The binder covers a largely helical patch on a rhodanese domain-containing protein from Bacillales, where exposed hydrophobic side chains lie among lysines and acidic residues. All structures and binding outcomes here come from computation, not from experiment.

Target sequence: MVKKITPKELHFMLQGEEKVMVLDVRAEEKFHQFHIEEPNVESCNIPKTTIFGLEESGDELSLPKSREVVVTCTTGNSAAKCADILDRQNYQVILLEGGITAWKEYLKSLEDE

Starting nanobody: QVQLQESGGGLVQPGGSLRLSCAASGDDFDIDGVGWYRQAPGHQRELVAVKVSEDIERYTESVKGRFTISRDNARKMVYLQMNSLKPEDTAVYYCNAAVSDPRKRRRGSEVYWGQGTQVTVSS

Here is the predicted structure of the unmutated complex.
């Protein structure tokens, strides 16, 4: 079962010094418009279509298998499918619940405090 | 207001064990996440362990397999079990916690820090 993390939990994890790799599976255009940018985040973008075909293509991803990777998309649905595939390929993945949308809502809630 | 207080530090020989405790107190709050950090003289404070959820814990490489973070939510306690201690582990250890007010909508957390407890591993 793929582990899950909320935006609040991710934000707490980012307050430490340890870097967190975040894989955004949205289209490149959406990634360039907005993606998770924090001092301890290493963001990368691999569109979901590449990941959906991974088991059949046999392609190599530029993702480490030795580190945990937080997977996200707009709302989390595509990221969940991608995370399942990556998990079967022996990647260490964590799903961001609610995706970029939930992340933005969380950040906005910090400003309202 | 929430206050964190560490205890359990002290002097120990290499190879020994210590268990640090961190008590969170204050009016009506939930603990969302917990961590332990340490700072040796002349160094920046560094992460030791963080417990992000029931299933997700992260440790700095130098303590993996030796240290275990845990928490008791009912008692508002955070623990760090430190085994196989080395002189390099000598530092002031600080706990932190991200807390929220249960009376508010589920919005941001505030991070509080303890005052620190000294751990000295003498060779």
């Amino acid at each position: 079962m793929v582990k899950k993390i909320t935006p609040k939990e991710l934000h707490f994890m980012l307050q430490g010094e340890e870097k967190v790799m975040v894989l955004d599976v949205r289209a490149e255009e959406k990634f360039h418009q907005f993606h998770i940018e924090e001092p301890n985040v290493e963001s990368c973008n691999i569109p979901k279509t590449t990941i959906f075909g991974l088991e059949e293509s046999g392609d190599e991803l530029s993702l480490p298998k030795s580190r945990e990777v937080v997977v996200t998309c707009t709302t989390g649905n595509s990221a969940a499918k991608c995370a399942d595939i990556l998990d079967r390929q022996n990647y260490q993945v964590i799903l961001l619940e609610g995706g970029i949308t939930a992340w933005k809502e969380y950040l906005k809630s910090l400003e309202d405090e | 207001q929430v206050q964190l207080q560490e205890s359990g530090g002290g002097l120990v020989q290499p190879g020994g064990s210590l268990r640090l405790s961190c008590a969170a107190s204050g009016d009506d709050f939930d603990i969302d996440g917990v961590g332990w950090y340490r700072q040796a003289p002349g160094h920046q404070r560094e992460l030791v362990a963080v417990k992000v959820s029931e299933d997700i814990e992260r440790y700095t490489e130098s303590v993996k397999g030796r240290f275990t973070i845990s928490r008791d939510n009912a008692r508002k306690m955070v623990y760090l079990q430190m085994n196989s201690l080395k002189p390099e582990d000598t530092a002031v250890y600080y706990c932190n916690a991200a807390v929220s007010d249960p009376r508010k909508r589920r919005r941001g957390s505030e991070v509080y820090w303890g005052q620190g407890t000294q751990v000295t591993v003498s060779s």

Numbering runs sequentially along each chain, without an antibody scheme. Edited residues always belong to the binder. Each variant is built on and compared with the template, the best design so far.

## Variant 1

Problem: In CDR2, Arg58 rests against target Met13 and pairs with Glu18 and Glu68. In CDR3, Arg107 contacts target Lys8 and Asp112. What follows from leucine in place of Arg58 and valine in place of Arg107?

Solution: Predicted affinity decreases, and no reliable pose emerges. Neither replacement can form salt bridges, which probably explains the loss.

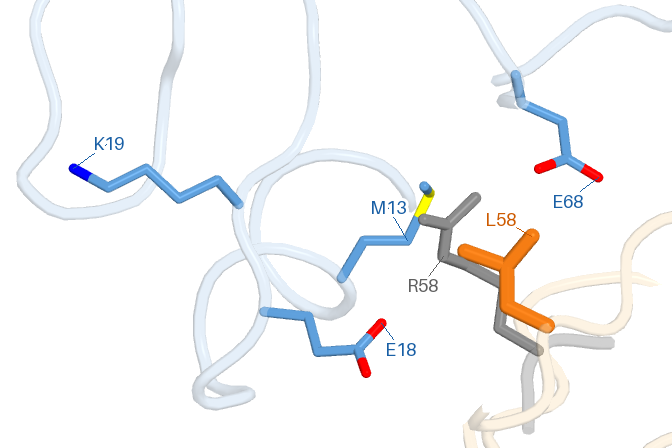
Leucine (orange) in place of Arg58 (gray), with target Met13, Glu18 and Glu68 (blue). Here and below, any dashes link polar atoms that lie close in one sampled model; the description keeps to bonds found in a majority of the models.

## Variant 2

Problem: In CDR2, Val50 touches target Phe12, while Val52 touches target Ile5, Glu9 and Met13. What does methionine in place of each do?

Solution: Predicted affinity holds about level, and the template stays. Met50 meets target Met13, and Met52 meets target Glu9, Phe12 and Met13, apparently trading one hydrophobic fit for another.

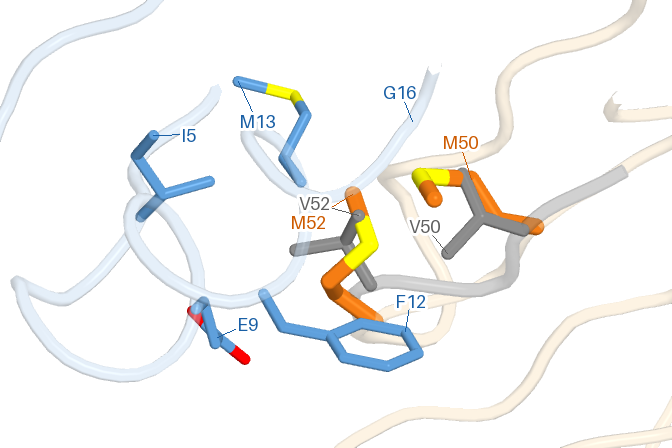
Methionines in place of Val50 and Val52, with target Ile5, Glu9, Phe12 and Met13.

## Variant 3

Problem: Glu57 in CDR2 has no lasting contact, while CDR3's Ser100 and Ser109 graze target Lys8. How does the binder fare with alanine in place of Glu57, threonine in place of Ser100 and aspartate in place of Ser109?

Solution: Predicted affinity decreases. The pose is uncertain, and such faint original contacts do not explain why.

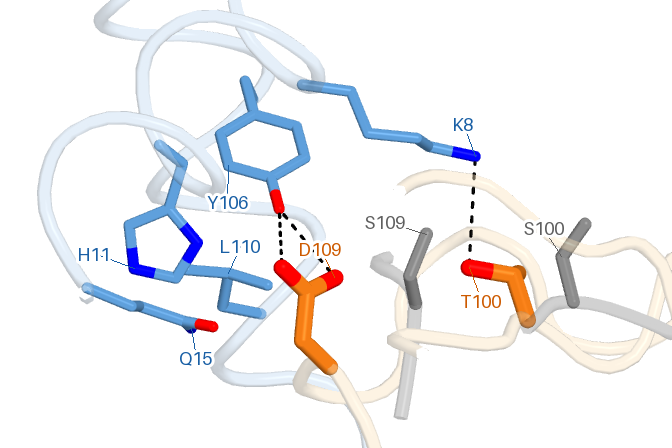
Aspartate in place of Ser109 and threonine in place of Ser100, with target Lys8 and Tyr106.

## Variant 4

Problem: Val34 in CDR1 brushes target Phe12, and Gly108 in CDR3 skims the target's C-terminal end. What about alanine in place of Val34 and arginine in place of Gly108?

Solution: With predicted affinity essentially unchanged, neither edit is kept. Arg108 hydrogen-bonds to the backbone of target Ser109 and lies against Glu113, contacts perhaps too exposed to add much.

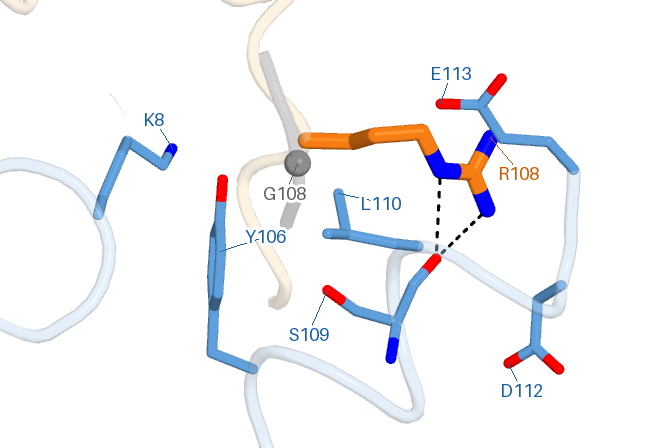
Arginine in place of Gly108, with target Ser109 and Glu113.

## Variant 5

Problem: Val50 sits against target Phe12, and CDR2's Asp55 just reaches target Lys3. What comes of tyrosine in place of Val50 and serine in place of Asp55?

Solution: Predicted affinity decreases, leaving no dependable pose. A rigid ring may crowd a space that accepts flexible methionine, though losing the charge near target Lys3 could also matter.

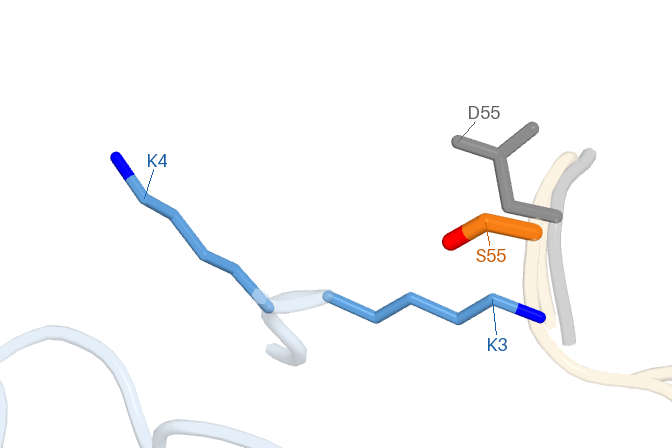
Serine in place of Asp55, with target Lys3 and Lys4.

## Variant 6

Problem: Gly33 in CDR1 grazes target Phe12, Asp55 grazes target Lys3, and Arg107 makes a backbone hydrogen bond to target Lys8. What happens with alanine in place of Gly33, glutamate in place of Asp55 and proline in place of Arg107?

Solution: The result is a decrease in predicted affinity and an unsettled pose. Proline lacks both a backbone NH and the charge to pair with target Asp112, making it one plausible cause.

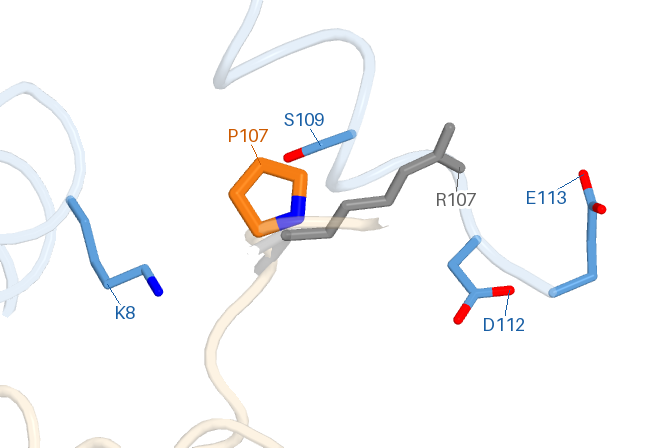
Proline in place of Arg107, with target Lys8 and Asp112.

## Variant 7

Problem: In CDR3, Ala98 contacts target Phe12, while binder Ser109 brushes target Lys8 and Tyr106. What follows from leucine in place of Ala98 and aspartate in place of Ser109?

Solution: Predicted affinity increases, and this becomes the template. Leu98 spans target Lys8 and Phe12, while Asp109 only grazes target Glu113. Binder Val50 and Val52 gain packing, and Asp32 loses some. Fuller hydrophobic burial probably helps, though neither edit is tested alone.

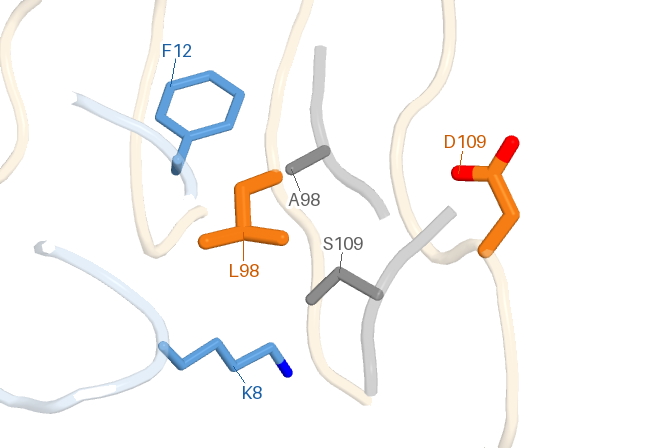
Leucine in place of Ala98 and aspartate in place of Ser109, with target Lys8 and Phe12.

## Variant 8

Problem: CDR1's Asp32 pairs with target Lys8, while Val50 and Leu98 both press on target Phe12. What about tyrosine in place of Asp32, isoleucine in place of Val50 and tryptophan in place of Leu98?

Solution: Predicted affinity decreases sharply, and the binder cannot be placed reliably. A lost salt bridge and crowding by two large rings are likely contributors.

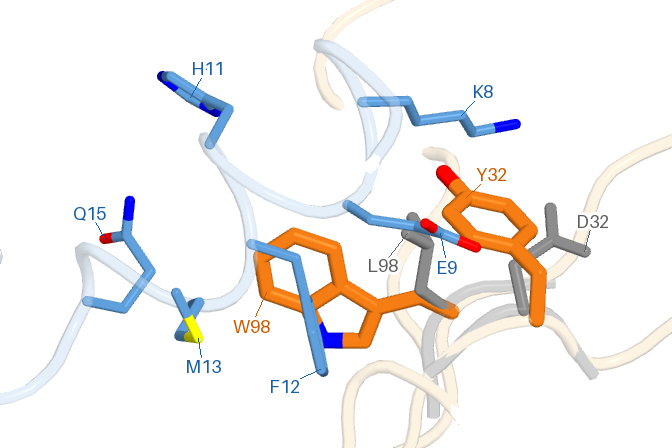
Tryptophan in place of Leu98 and tyrosine in place of Asp32, laid onto the template's pose, with target Lys8 and Phe12.

## Variant 9

Problem: Asp55 now lies against target Lys3 and makes a backbone hydrogen bond to it, while Glu57 skims target Glu68. What do glutamate in place of Asp55 and alanine in place of Glu57 do?

Solution: A large decrease in predicted affinity follows, with no trustworthy pose. Each edit appears in an earlier losing variant, and the contacts do not single out either.

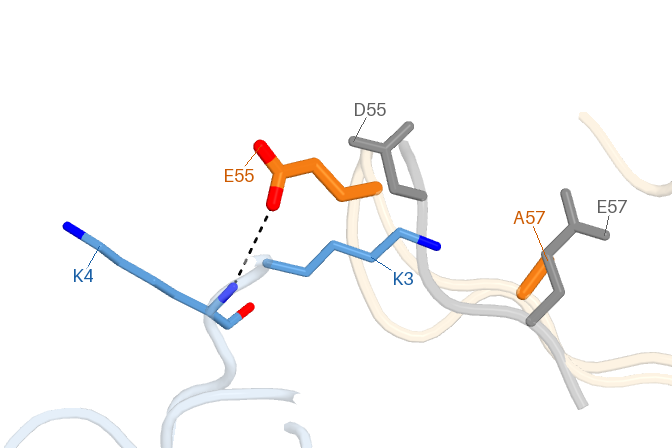
Glutamate in place of Asp55 and alanine in place of Glu57, with target Lys3 and Lys4.

## Variant 10

Problem: Asp30 in CDR1 has no stable partner, and Asp55 holds target Lys3. What happens with threonine in place of Asp30 and glutamate in place of Asp55?

Solution: Predicted affinity increases, so both edits carry forward. The contacts do not explain it: Thr30 stays free, Glu55 keeps the same hold, and binder Lys64 loses a salt bridge to target Glu18. Since Glu55 is tolerated here, Ala57 looks the likelier liability in variant 9.

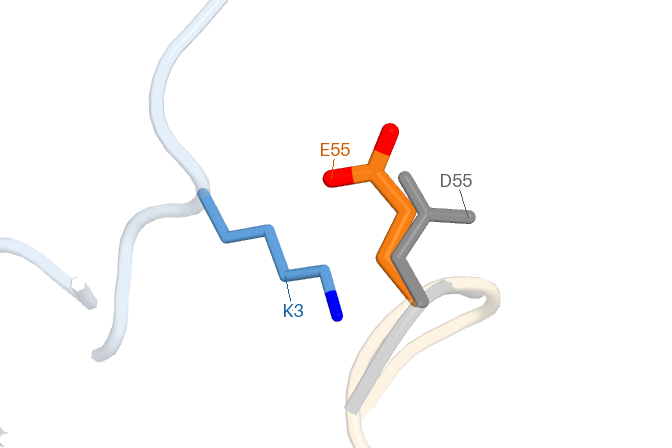
Glutamate in place of Asp55, with target Lys3.

## Variant 11

Problem: Glu55 holds target Lys3. In CDR3, Ala97 grazes target Phe12 and Val111 rests against it. What comes of proline in place of Glu55, leucine in place of Ala97 and leucine in place of Val111?

Solution: Predicted affinity hardly moves, and the template stands. Pro55 loses the hydrogen bond, Leu97 has no lasting contact, and Leu111 stays on target Phe12. New contacts elsewhere with target Met13 and Lys8 may compensate.

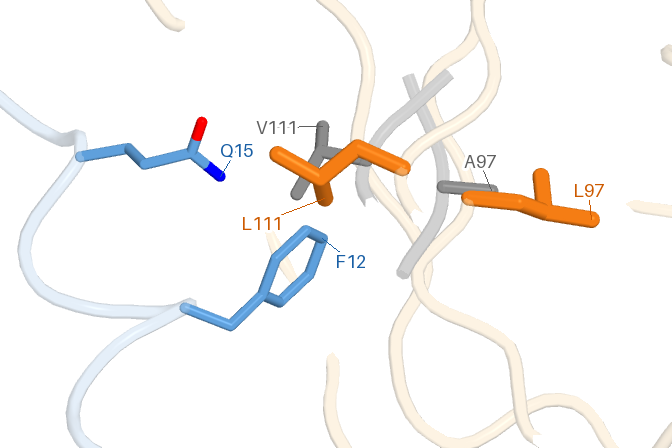
Leucines in place of Val111 and Ala97, with target Phe12 and Gln15.

## Variant 12

Problem: Val52 nestles among target Ile5, Glu9 and Phe12, while Arg107 currently lacks a steady partner. What about glutamate in place of Val52 and lysine in place of Arg107?

Solution: Predicted affinity decreases steeply, without a convincing pose. Burying a carboxylate among hydrophobic groups, beside target Glu9, is probably costly.

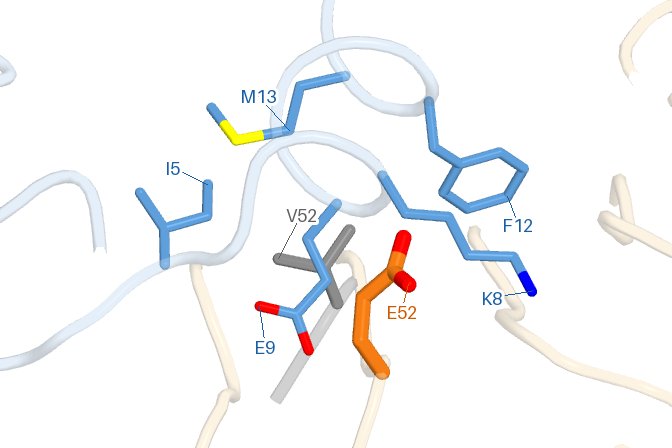
Glutamate in place of Val52, with target Ile5, Glu9 and Phe12.

## Variant 13

Problem: Gly33 brushes target Phe12. In CDR2, Ile56 fits against target Lys3, Ile5 and Ile94, and Tyr59 grazes target Glu18. What follows from arginine in place of Gly33, leucine in place of Ile56 and tryptophan in place of Tyr59?

Solution: Predicted affinity decreases greatly, and the pose is unresolved. Added bulk or leucine's different branching could spoil the fit.

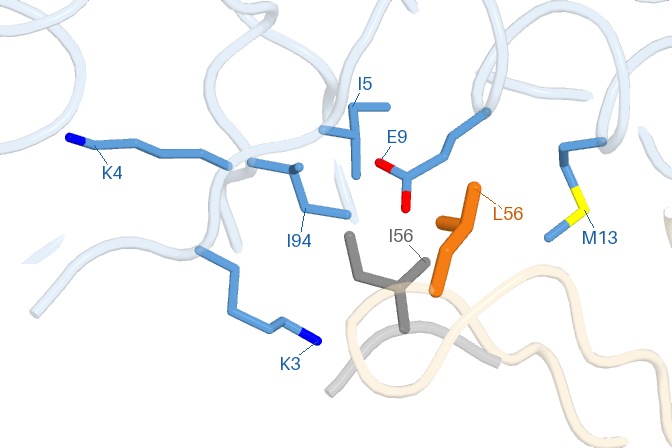
Leucine in place of Ile56, with target Lys3, Ile5 and Ile94.

## Variant 14

Problem: Gly35 in CDR1 just reaches target Phe12, while CDR3's Lys104 and Glu110 have no lasting contacts. What do serine in place of Gly35, glycine in place of Lys104 and arginine in place of Glu110 do?

Solution: Together they increase predicted affinity and enter the template. Ser35 settles against target Phe12, Arg110 forms a salt bridge with target Glu113, and Gly104 stays free. Closer packing and better charge matching may both contribute.

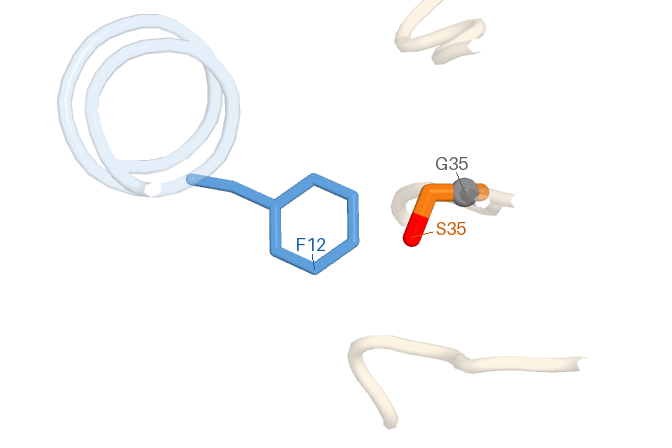
Serine in place of Gly35, with target Phe12.

## Variant 15

Problem: Ser35 contacts target Phe12, Ser100 skims target Lys8, and Asp109 now forms a salt bridge with that lysine. What happens with asparagine in place of Ser35, arginine in place of Ser100 and asparagine in place of Asp109?

Solution: There is a large decrease in predicted affinity, and no clear pose. Removing negative charge and adding positive charge near target Lys8 probably hurts, and Asn35 may be too big.

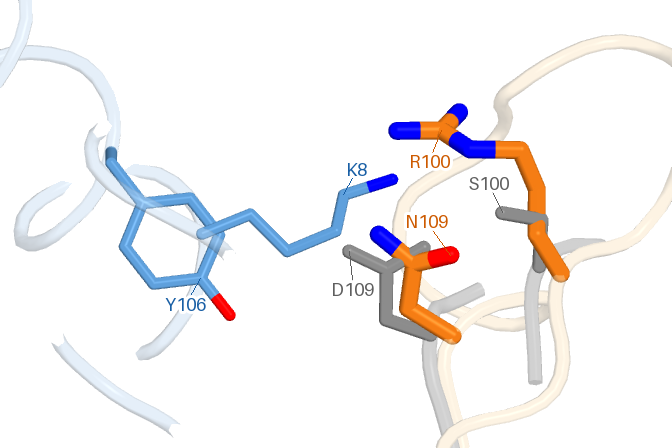
Asparagine in place of Asp109 and arginine in place of Ser100, laid onto the template's pose, with target Lys8 and Tyr106.

## Variant 16

Problem: Leu98 lies across target Lys8 and Phe12, and Asp109 pairs with the same lysine. What comes of glutamine in place of Leu98 and tyrosine in place of Asp109?

Solution: Predicted affinity decreases sharply. Gln98 keeps only target Phe12, while Tyr109 meets target His11 and Leu110. This new packing apparently cannot replace the grip on target Lys8.

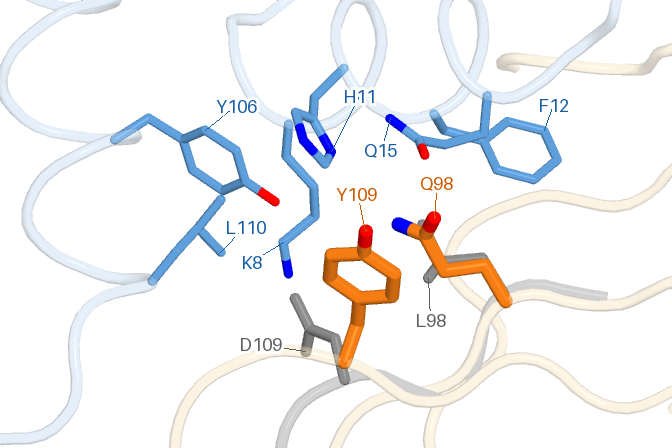
Tyrosine in place of Asp109 and glutamine in place of Leu98, with the template laid onto the new pose beside target Lys8, His11, Phe12 and Leu110.

## What the target asks of a binder

Variant 14 is the best overall, with predicted affinity far above the start and a moderately confident modelled interface. Its edits give it Thr30, Ser35, Glu55, Leu98, Gly104, Asp109 and Arg110.

Final sequence: QVQLQESGGGLVQPGGSLRLSCAASGDDFTIDGVSWYRQAPGHQRELVAVKVSEEIERYTESVKGRFTISRDNARKMVYLQMNSLKPEDTAVYYCNALVSDPRGRRRGDRVYWGQGTQVTVSS

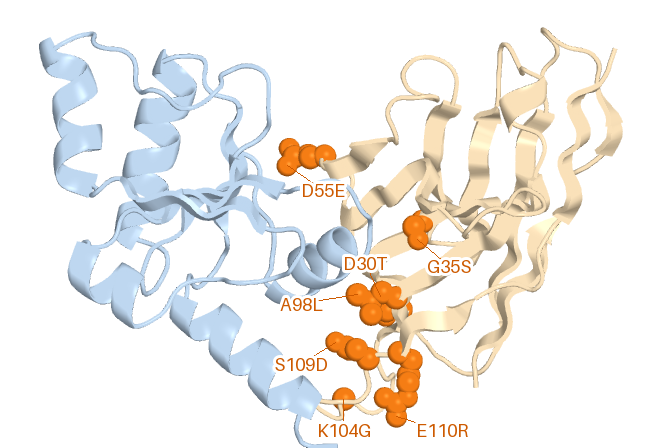
The final complex, with the target pale blue, the binder pale orange and side chains that differ from the start as orange spheres.

The predictions favor surrounding target Phe12 with aliphatic side chains at binder positions 50, 52, 98 and 111, plus a small serine at 35. Binder Val50 also covers target Met13, and Ile56 covers target Ile5 and Ile94.

Around this core they favor complementary charges: binder Asp32 and Asp109 for target Lys8, Arg58 for target Glu18, and Arg110 for target Glu113. Binder position 55 adds a backbone hydrogen bond to target Lys3.

Because the edits come in groups, the cautions are inferences: avoid charge at binder position 52, polarity at 98, large rings at 50 or 98, alanine at 57, and removing the acids beside target Lys8.